# Reading an Interface: What Improves a Minibinder Against an M20 Dimerisation Domain Protein?

The target is the peptidase M20 dimerisation domain-containing protein from Microgenomates group; the sequence shown may be one domain of it.

Target sequence: MADVLRELINFQSYSGQERPILEYIKAHLEQNGIKPFYQGDNLVVKLQGQDSSRAFIFNGHVDIVDIGDSKRWKHDPWLGEVVGGRIYGRGASDMKGGILAMMETTKSLAGRKYLPTDVWFTFVVKEETDGSGTEQFAQWFQLQGYKKQYSELVAIFAEPTSLDTVQYGHRGNFFIEAEKIGVSAHSSRPREIDPHAILEMSKFILDLEAENLRWQKEFENAEFAPPTITPTSIEGKSESPNKTADNCRVHFDLRTIPLYHQEAFDRVRDLAKQRSIKLSLLHSPAPTGYTDPEARIIKVFQRVVPGVKKEVNDASNDLGFFTQVGIDGVIFGPGEMPQAHREDESADINQITTAPKFFEEIYLIWAGITKA

Starting binder, a 73-residue minibinder: MSELREYLEAFLRRLIRLMGDPSQFRKYSRQVLRYLKKERESTPSEENREIVEEIYERVRRIVREYARRLRRR

Folding the sequences together gives this model.
């Protein structure tokens, strides 16, 4: 296991450059008699079970974030150096340790004489950028009729939770550009400035700040931190200081919760309409992720993982794309969240070597527990 | 207070949109009821508590009617 993990870390699998690590994983699994296939850019394994009306999905991403300044690393980001029971390198915690655990779980379950249900393993691309790997898989899975085939279906996203926490939900987002068109006029004649692009946009920003305060109060008892909308840039420019700008543009970061996702954007749009402000999205919004905290899969975790904590995540991840198509899932895996995206990233090797046992036990108990 | 009612009525509109998707309807309705129960217990204002209670009961009626509709099939 340590040699394979070191090899996984050696791959500089930036988003959009994942094919070499996926070919390595594919070859490794083929040496064990497993037949992975590509679904779009993702590598997928389907293991046929005795009960093909039920399925379990293990999902993990193979891409990593940039290492930043290599001079700030005390341990080489690509070598997989092992010191004091920890493995060092970009992706050690987020989430190549989880990828190894998924590979070991694939081999263990494929070697069983009888598998209770179908099991899917998805090694996906581009989680660190736009989540398009998991999004495309979820859409393909639904279009192929698999979602409809399975009367019971759940997923684990093998992201780092130190093997002591199961996350059942996360927030979504919208990245918004707002634009107000106004009149370029001499600034000394304020009554002739109608509409005033900068002033009208400023009033809109204050409308949204008032909305932030109301959301903070209205959603204080929600399972998640309340929705927020934050201006992140503003531009309003004229050719000279004695003329007003004929437009003003602001970028907003809108964070949403499962209770209030599209509804938050609709509220922002209604407020913009009152001031004739044009809104557009900078890219596709990230959906919220949510599985009922009392769902059967959570009860299986509580039985299998002693002292497991259940929580939500205020950041977005790939679970939301499964939620969007009606697939429940949770986040649970080896590695530590504070290690993610930092220099000298490392992971506890004991967590990584233990994780396949938890994944297998959780699956088997889930598959063998009667529905009553 | 129209703003509190407006926020809470958004839940009802989404429930109605979800009636074509039983699994999503059930999941959202359970989340909404859990949330409104907490709001009912924590709201000190009599006026606001009455609004929360009204919406809570409307959500419960929608859920019961939906369950009845499914059984007729």
């Amino acid at each position: 296991m340590a040699d394979v993990l070191r090899e996984l870390i050696n791959f500089q699998s930036y988003s959009g450059q994942e094919r070499p690590i996926l070919e390595y994983i594919k070859a490794h699994l083929e040496q064990n008699g497993i037949k992975p296939f590509y679904q779009g850019d993702n590598l997928v394994v389907k293991l046929q079970g005795q009960d093909s009306s039920r399925a379990f999905i293990f999902n993990g991403h193979v891409d990593i974030v940039d290492i930043g300044d290599s001079k700030r690393w005390k341990h080489d980001p690509w070598l997989g150096e092992v010191v004091g029971g920890r493995i060092y390198g970009r992706g050690a915690s987020d989430m190549k340790g989880g990828i190894l655990a998924m590979m070991e779980t694939t081999k263990s379950l494929a070697g069983r004489k009888y598998l209770p249900t179908d099991v899917w393993f998805t090694f996906v691309v581009k989680e660190e950028t736009d989540g398009s790997g998991t999004e495309q898989f979820a859409q393909w899975f639904q279009l192929q009729g698999y979602k409809k085939q399975y009367s019971e279906l759940v997923a684990i996203f093998a992201e780092p939770t130190s093997l002591d926490t199961v996350q059942y939900g996360h927030r979504g987002n919208f990245f918004i550009e707002a634009e107000k068109i106004g009149v370029s006029a001499h600034s000394s004649r304020p009554r002739e400035i109608d509409p005033h692009a900068i002033l009208e946009m400023s009033k809109f920003i204050l409308d949204l700040e008032a909305e932030n305060l109301r959301w903070q109060k209205e959603f204080e008892n929600a399972e998640f931190a309340p929705p927020t909308i934050t201006p992140t840039s503003i531009e309003g420019k004229s050719e000279s200081p004695n003329k007003t700008a004929d437009n003003c543009r602001v970028h907003f970061d809108l964070r949403t919760i499962p209770l209030y996702h599209q509804e938050a954007f609709d509220r922002v749009r209604d407020l913009a309409k009152q001031r004739s402000i044009k809104l557009s999205l900078l890219h596709s919004p990230a959906p919220t992720g949510y599985t009922d905290p009392e769902a059967r899969i959570i009860k299986v975790f509580q039985r299998v993982v002693p002292g497991v904590k259940k929580e939500v995540n205020d950041a977005s991840n790939d679970l939301g794309f499964f939620t969007q198509v009606g697939i429940d899932g949770v986040i649970f895996g080896p590695g530590e969240m504070p290690q993610a995206h930092r220099e000298d990233e490392s992971a506890d090797i004991n967590q990584i070597t233990t994780a396949p046992k938890f994944f297998e036990e959780i699956y088997l108990i889930w598959a063998g527990i009667t529905k009553a | 207070m129209s703003e509190l009612r407006e926020y809470l009525e958004a839940f009802l509109r989404r429930l109605i949109r979800l009636m074509g998707d039983p699994s999503q309807f059930r999941k959202y309705s359970r989340q909404v009821l859990r949330y409104l129960k907490k709001e009912r217990e924590s709201t000190p204002s009599e006026e606001n508590r009455e609004i929360v209670e009204e919406i809570y009961e409307r959500v419960r009626r929608i859920v019961r009617e939906y369950a009845r509709r499914l059984r007729r099939r």

Every structure here, and every effect on binding, is computed by a structure prediction model and its scoring of the interface; nothing has been measured.

## 1. R34K

Arg34 sits on the binder's helix 2. If lysine takes its place, keeping the positive charge, does the design score above or below the starting design, which serves as the first template?

It scores far below, so the template is unchanged. In the template, Arg34 hydrogen-bonds to target Tyr290, forms a salt bridge with target Asp292 and packs against target Pro293. With Lys34 the model finds no reliable placement, so no new contacts can be read. A likely reason is that lysine's single amino group cannot replace arginine's larger, multi-contact head.

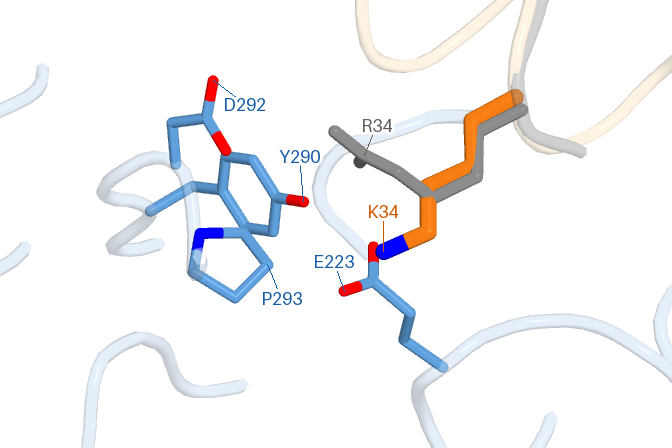
Close-up of R34K, with the old side chain in gray, the new one in orange and target residues Glu223, Tyr290, Asp292 and Pro293 in blue. These views use one predicted model apiece and draw its polar contacts as dashes; a bond that most other predictions lack is treated as absent in the text.

## 2. E6M + K27F + Y28L + Y35H

One replacement falls on helix 1 (Glu6) and three on helix 2. What happens when all four are made together?

The design scores far below the template, which stays as it was. Four sets of predicted contacts are at stake. Glu6 forms a salt bridge with target Arg267. Lys27 bonds to the backbone of Tyr290, packs on that residue and pairs with Asp328. Tyr28 bonds to the backbone of Leu259 and packs on it, while Tyr35 bonds to the backbone of Glu218 and packs on Asn221, Ala222 and Leu259. The variant has no dependable pose. Losing several polar and charged partners at once may explain this, but the individual replacements cannot be separated.

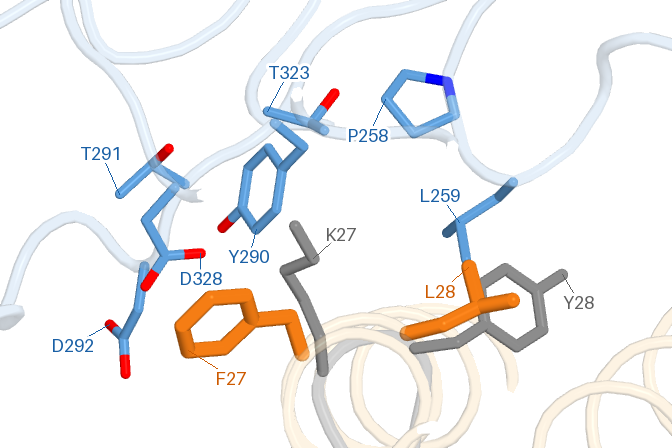
Close-up of K27F and Y28L, with target residues including Leu259, Tyr290, Asp292 and Asp328.

## 3. L4M + Y7E + V32A + Y35E

Two replacements on each helix put new acids at positions 7 and 35. Does the target accept them?

Again the score is far below the template, and nothing is carried forward. Tyr7 had hydrogen bonds to target Glu211 and Arg214 and packed on Arg214, Trp215, Glu218 and Tyr260. Tyr35 had its bond to the backbone of Glu218 and its packing on Asn221, Ala222 and Leu259. Leu4 and Val32 made only marginal contact, with Glu218 and Leu259 respectively. No trustworthy pose emerges for the variant. New negative charge near the target's glutamates is a plausible cause, though the four replacements remain entangled.

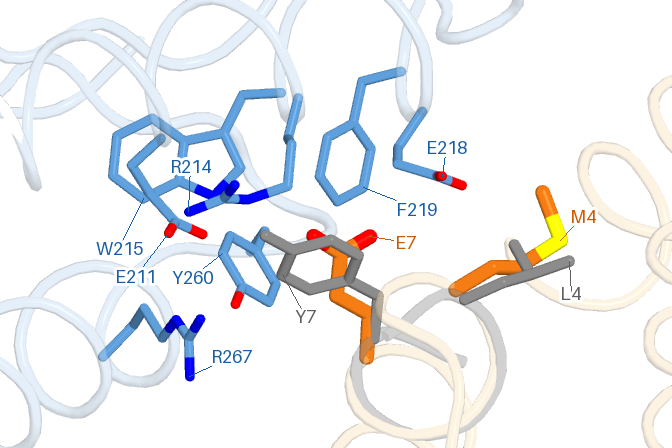
Close-up of Y7E and L4M, with the variant laid onto the earlier design's pose, near target residues Glu211, Arg214, Trp215, Glu218 and Tyr260.

## 4. R14H

Arg14, on helix 1, is replaced alone. Can histidine do its work?

The prediction puts this design far below the template, so Arg14 stays. It hydrogen-bonds to the backbone of target Pro258 and forms a salt bridge with target Glu263. With His14 the model cannot place the binder reliably. Histidine is shorter and mostly uncharged near neutral pH, so it is probably a poorer partner for Glu263.

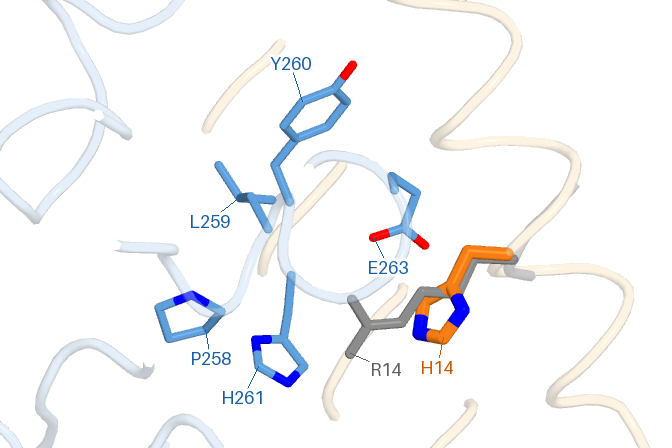
Close-up of R14H, with the variant laid onto the earlier design's pose, near target residues Pro258, Leu259 and Glu263.

## 5. Y7R

Position 7 on helix 1 comes up again, now as a single replacement of tyrosine by arginine. What does a long, positive side chain do here?

It scores above the template and becomes the new one, so Arg7 is carried forward. Tyr7's hydrogen bonds to target Glu211 and Arg214 give way to salt bridges with Glu211 and Glu218. Arg7 packs on Glu218, Phe219 and Tyr260, and binder Tyr35 gains packing on Phe219. There is a cost: Arg7 lies close to the like-charged target Arg214, and Tyr7's packing on Trp215 is gone. The gain probably reflects attraction to the two glutamates outweighing that repulsion.

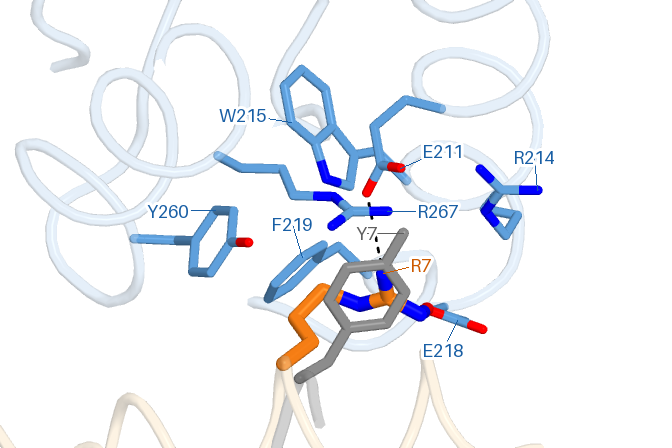
Close-up of Y7R, with target residues including Glu211, Arg214, Glu218, Phe219 and Tyr260.

## 6. Q31I

Gln31 is on helix 2, and the template now carries Arg7. Is a greasy isoleucine better at this spot?

On its own, it scores below the template and is not kept. Gln31 packs on target Pro258, Leu259 and Tyr290; Ile31 keeps the last two but loses Pro258. Elsewhere, binder Gln24 picks up a hydrogen bond to the backbone of target Gln324, which evidently does not make up the difference. The lost packing may account for the drop.

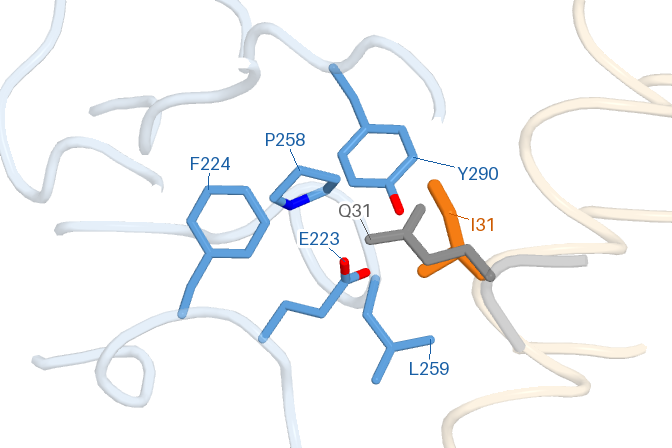
Close-up of Q31I, with target residues including Pro258, Leu259 and Tyr290.

## 7. K27L

Here a charged helix 2 residue, Lys27, becomes a hydrophobic one. Which matters more, the charge or the grease?

The leucine design scores below the template, so Lys27 remains. Lys27 makes a hydrogen bond to the backbone of target Tyr290, packs on that residue and forms a salt bridge with target Asp328. Leu27 still packs on Tyr290 and adds Asp292, but it can make neither polar interaction. Their loss is the likely reason for the lower prediction.

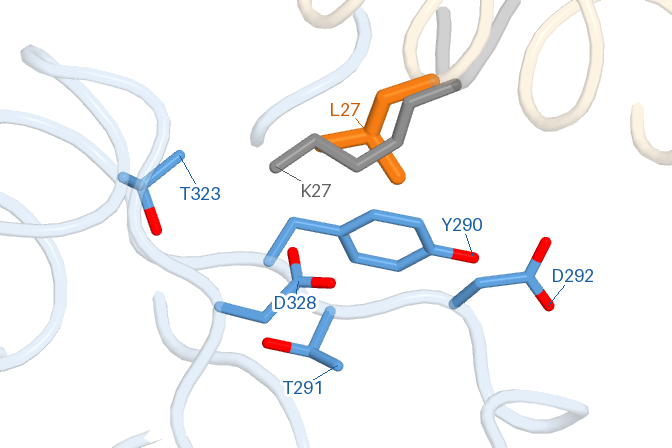
Close-up of K27L, with target residues including Tyr290, Asp292 and Asp328.

## 8. A10Y + Q31W + R34K + E39T

Two aromatic residues arrive, at position 10 on helix 1 and position 31 on helix 2, along with R34K and E39T on helix 2. Does the added bulk pay?

This design falls far below the template, which is retained. Ala10 had only slight contact with target Tyr260 and Glu263, Gln31 packed on Pro258, Leu259 and Tyr290, and Glu39 hydrogen-bonded to Asn221. Arg34 held salt bridges with Glu223 and Asp292, a hydrogen bond to Tyr290 and packing on Pro293. The new side chains have no confidently modelled position. R34K also scored far below when made alone, so it may contribute heavily here, but the aromatic replacements are not cleared.

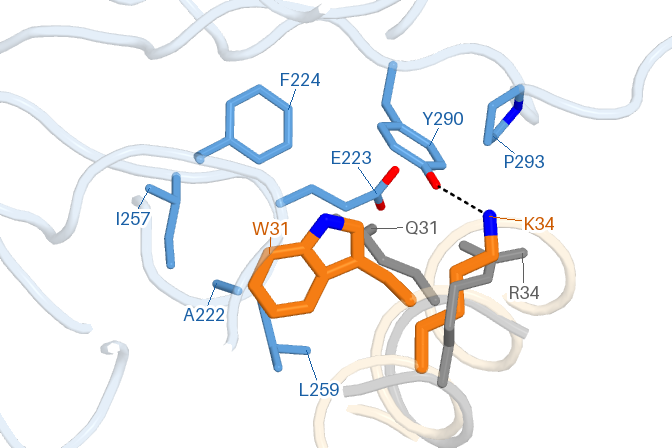
Close-up of Q31W and R34K, with target residues including Glu223, Leu259, Tyr290 and Pro293.

## 9. E3P + S23Y + R30K + Q31I

Q31I returns, this time with one replacement on helix 1 (E3P) and two more on helix 2. Does the company change its fortunes?

Together they score above the template, and all four are carried forward. Pro3 gives up Glu3's salt bridge with target Arg214. Ser23 had no lasting contact, whereas Tyr23 packs on target Gly326 and Asp328 and hydrogen-bonds to Asp328. Lys30 preserves Arg30's salt bridge with Asp292, and Ile31 again keeps Leu259 and Tyr290 but not Pro258. Arg7 trades packing on Tyr260 for packing on Arg214. Tyr23's new contacts are a reasonable candidate for the gain, but no variant isolates them.

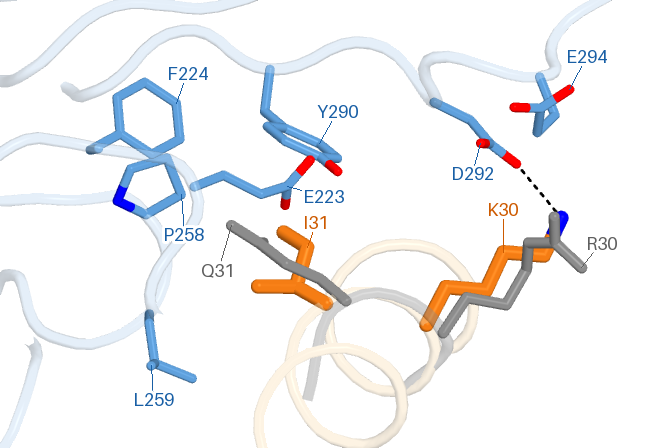
Close-up of Q31I and R30K, with target residues including Leu259, Tyr290 and Asp292.

## 10. L8M + F11Y + Y23T + Q24E

Helix 1 changes at positions 8 and 11, helix 2 at 23 and 24. How much do these contacts matter to the new template?

The combination scores far below it and is dropped. Phe11 packs on target Phe219 and Leu259, but Tyr11 keeps only Leu259. Thr23 loses all of Tyr23's contacts with Gly326 and Asp328. Gln24's hydrogen bond to the backbone of Thr323 shrinks to Glu24's faint contact with Thr323 and Gly326. Met8 loses Leu8's slight touch on Glu218, and Arg7 no longer packs on Arg214. The broad loss of contacts fits the large drop, without showing which replacement matters most.

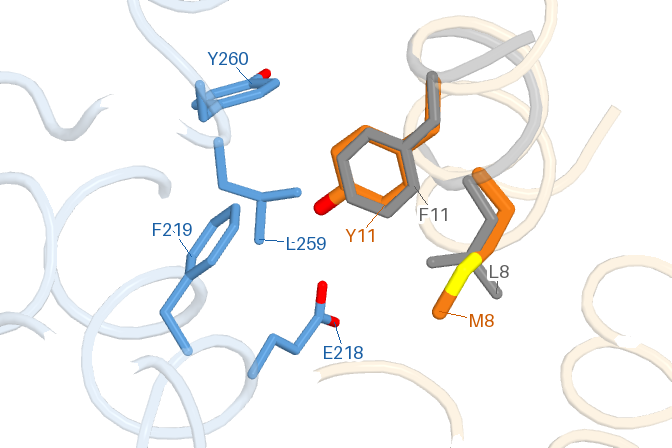
Close-up of F11Y and L8M, with target residues Glu218, Phe219, Leu259 and Tyr260.

## 11. E39K

Glu39, on helix 2, has its charge reversed. Is that harmful?

Hardly: the design scores about level with the template, which stays in place. Glu39 hydrogen-bonds to target Asn221, while Lys39 bonds to the backbone of Glu218 instead. One polar contact stands in for another, which may be why the prediction barely moves.

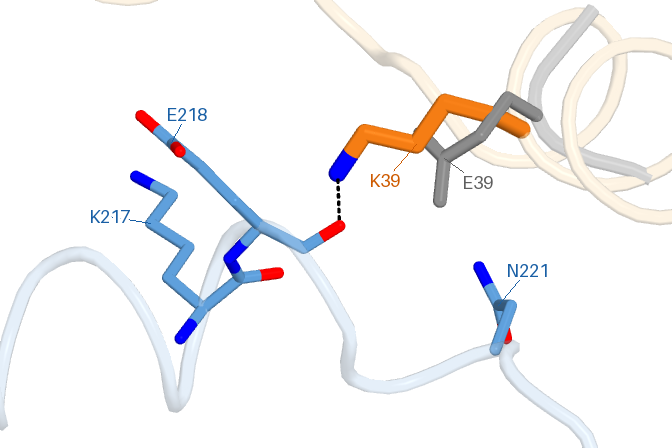
Close-up of E39K, with target residues Lys217, Glu218 and Asn221.

## 12. R7K + Y23K + R34H + E39K

E39K is now joined by lysines at 7 and 23 and a histidine at 34. Can the interface absorb all four?

No; it scores far below the template, and none is retained. Arg7 had salt bridges with target Glu211 and Glu218, Tyr23 its contacts with Gly326 and Asp328, and Arg34 its links to Glu223, Tyr290, Asp292 and Pro293. The model offers no reliable pose for the replacements. E39K alone was neutral, so suspicion shifts to the other three. Histidine at 34 is shorter than arginine and usually uncharged, a likely handicap beside acidic residues.

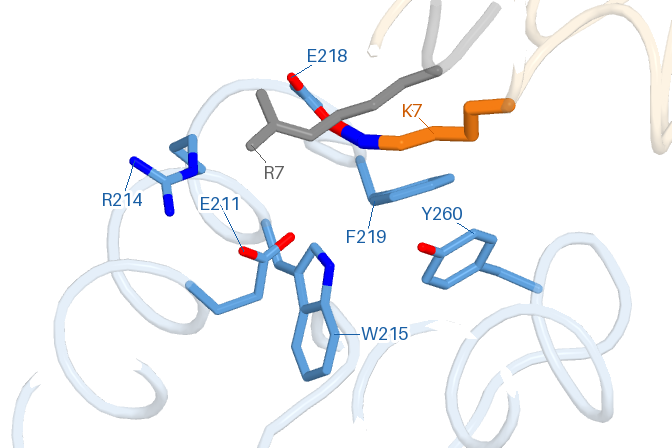
Close-up of R7K, with target residues including Glu211, Arg214, Glu218 and Tyr260.

## 13. A10I + K27L + K38R + E39L

K27L reappears beside two replacements on the same helix and one on helix 1, A10I. Does it fare as it did alone?

This time the design scores above the template, and all four replacements are kept. Ile10 packs on target Tyr260 and Glu263, where Ala10 had barely reached Glu263. Leu27 keeps packing on Tyr290 but loses the polar links to Tyr290 and Asp328. Arg38 hydrogen-bonds to the backbone of Asn221, where Lys38 only packed; Leu39 leaves just a faint contact with Asn221. Arg7 loses its salt bridge with Glu211, but also its closeness to Arg214. Ile10's extra hydrophobic surface may help offset the losses, though the gain belongs to the set.

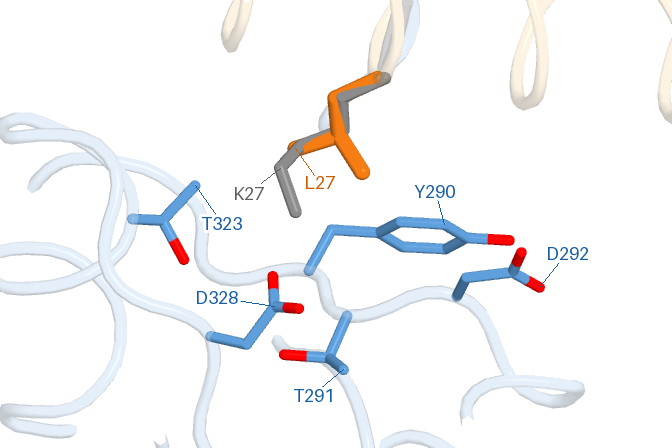
Close-up of K27L, with target residues including Tyr290, Asp292, Thr323 and Asp328.

## The best design

The last template is the best design overall, predicted to score far above the starting one. It carries E3P + Y7R + A10I + S23Y + K27L + R30K + Q31I + K38R + E39L.

Best binder: MSPLRERLEIFLRRLIRLMGDPYQFRLYSKIVLRYLKRLRESTPSEENREIVEEIYERVRRIVREYARRLRRR

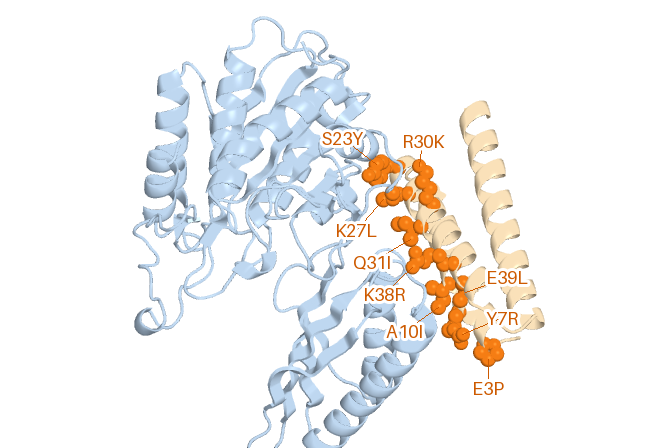
The whole final complex, with the target in pale blue, the binder in pale orange and the side chains that differ from the start as orange spheres.

## What this target wants from a binder

The predictions favor arginine at binder positions 14 and 34. Arg14 serves the backbone of target Pro258 and Glu263; Arg34 serves Glu223, Tyr290 and Pro293. Single replacements, R14H and R34K, each score far below, so a shorter or merely similar polar side chain is a poor bet at either position.

Position 7 favors arginine over tyrosine, with target Glu218 as its steadiest partner. Glutamate and lysine there appear only in failing groups, so the case against them is weaker.

Hydrophobic and aromatic side chains fill in around these charges. Phe11 packs on Phe219 and Leu259, Tyr28 on Leu259, and Tyr35 on Asn221, Ala222 and Leu259. Keeping them is sensible, although their replacements were only tried in groups. Tyr23 and Ile10 add contacts within successful groups, so they are promising rather than proven.

Some positions depend on context. Q31I and K27L each score below alone, yet both belong to groups that score above. Position 39 tolerates lysine, and accepts leucine in a successful group. Lysine at 30 keeps the salt bridge with Asp292.

What to avoid, on these predictions, is giving up arginine at 14 or 34, placing acids beside the target's glutamates, or stripping several contacts at once.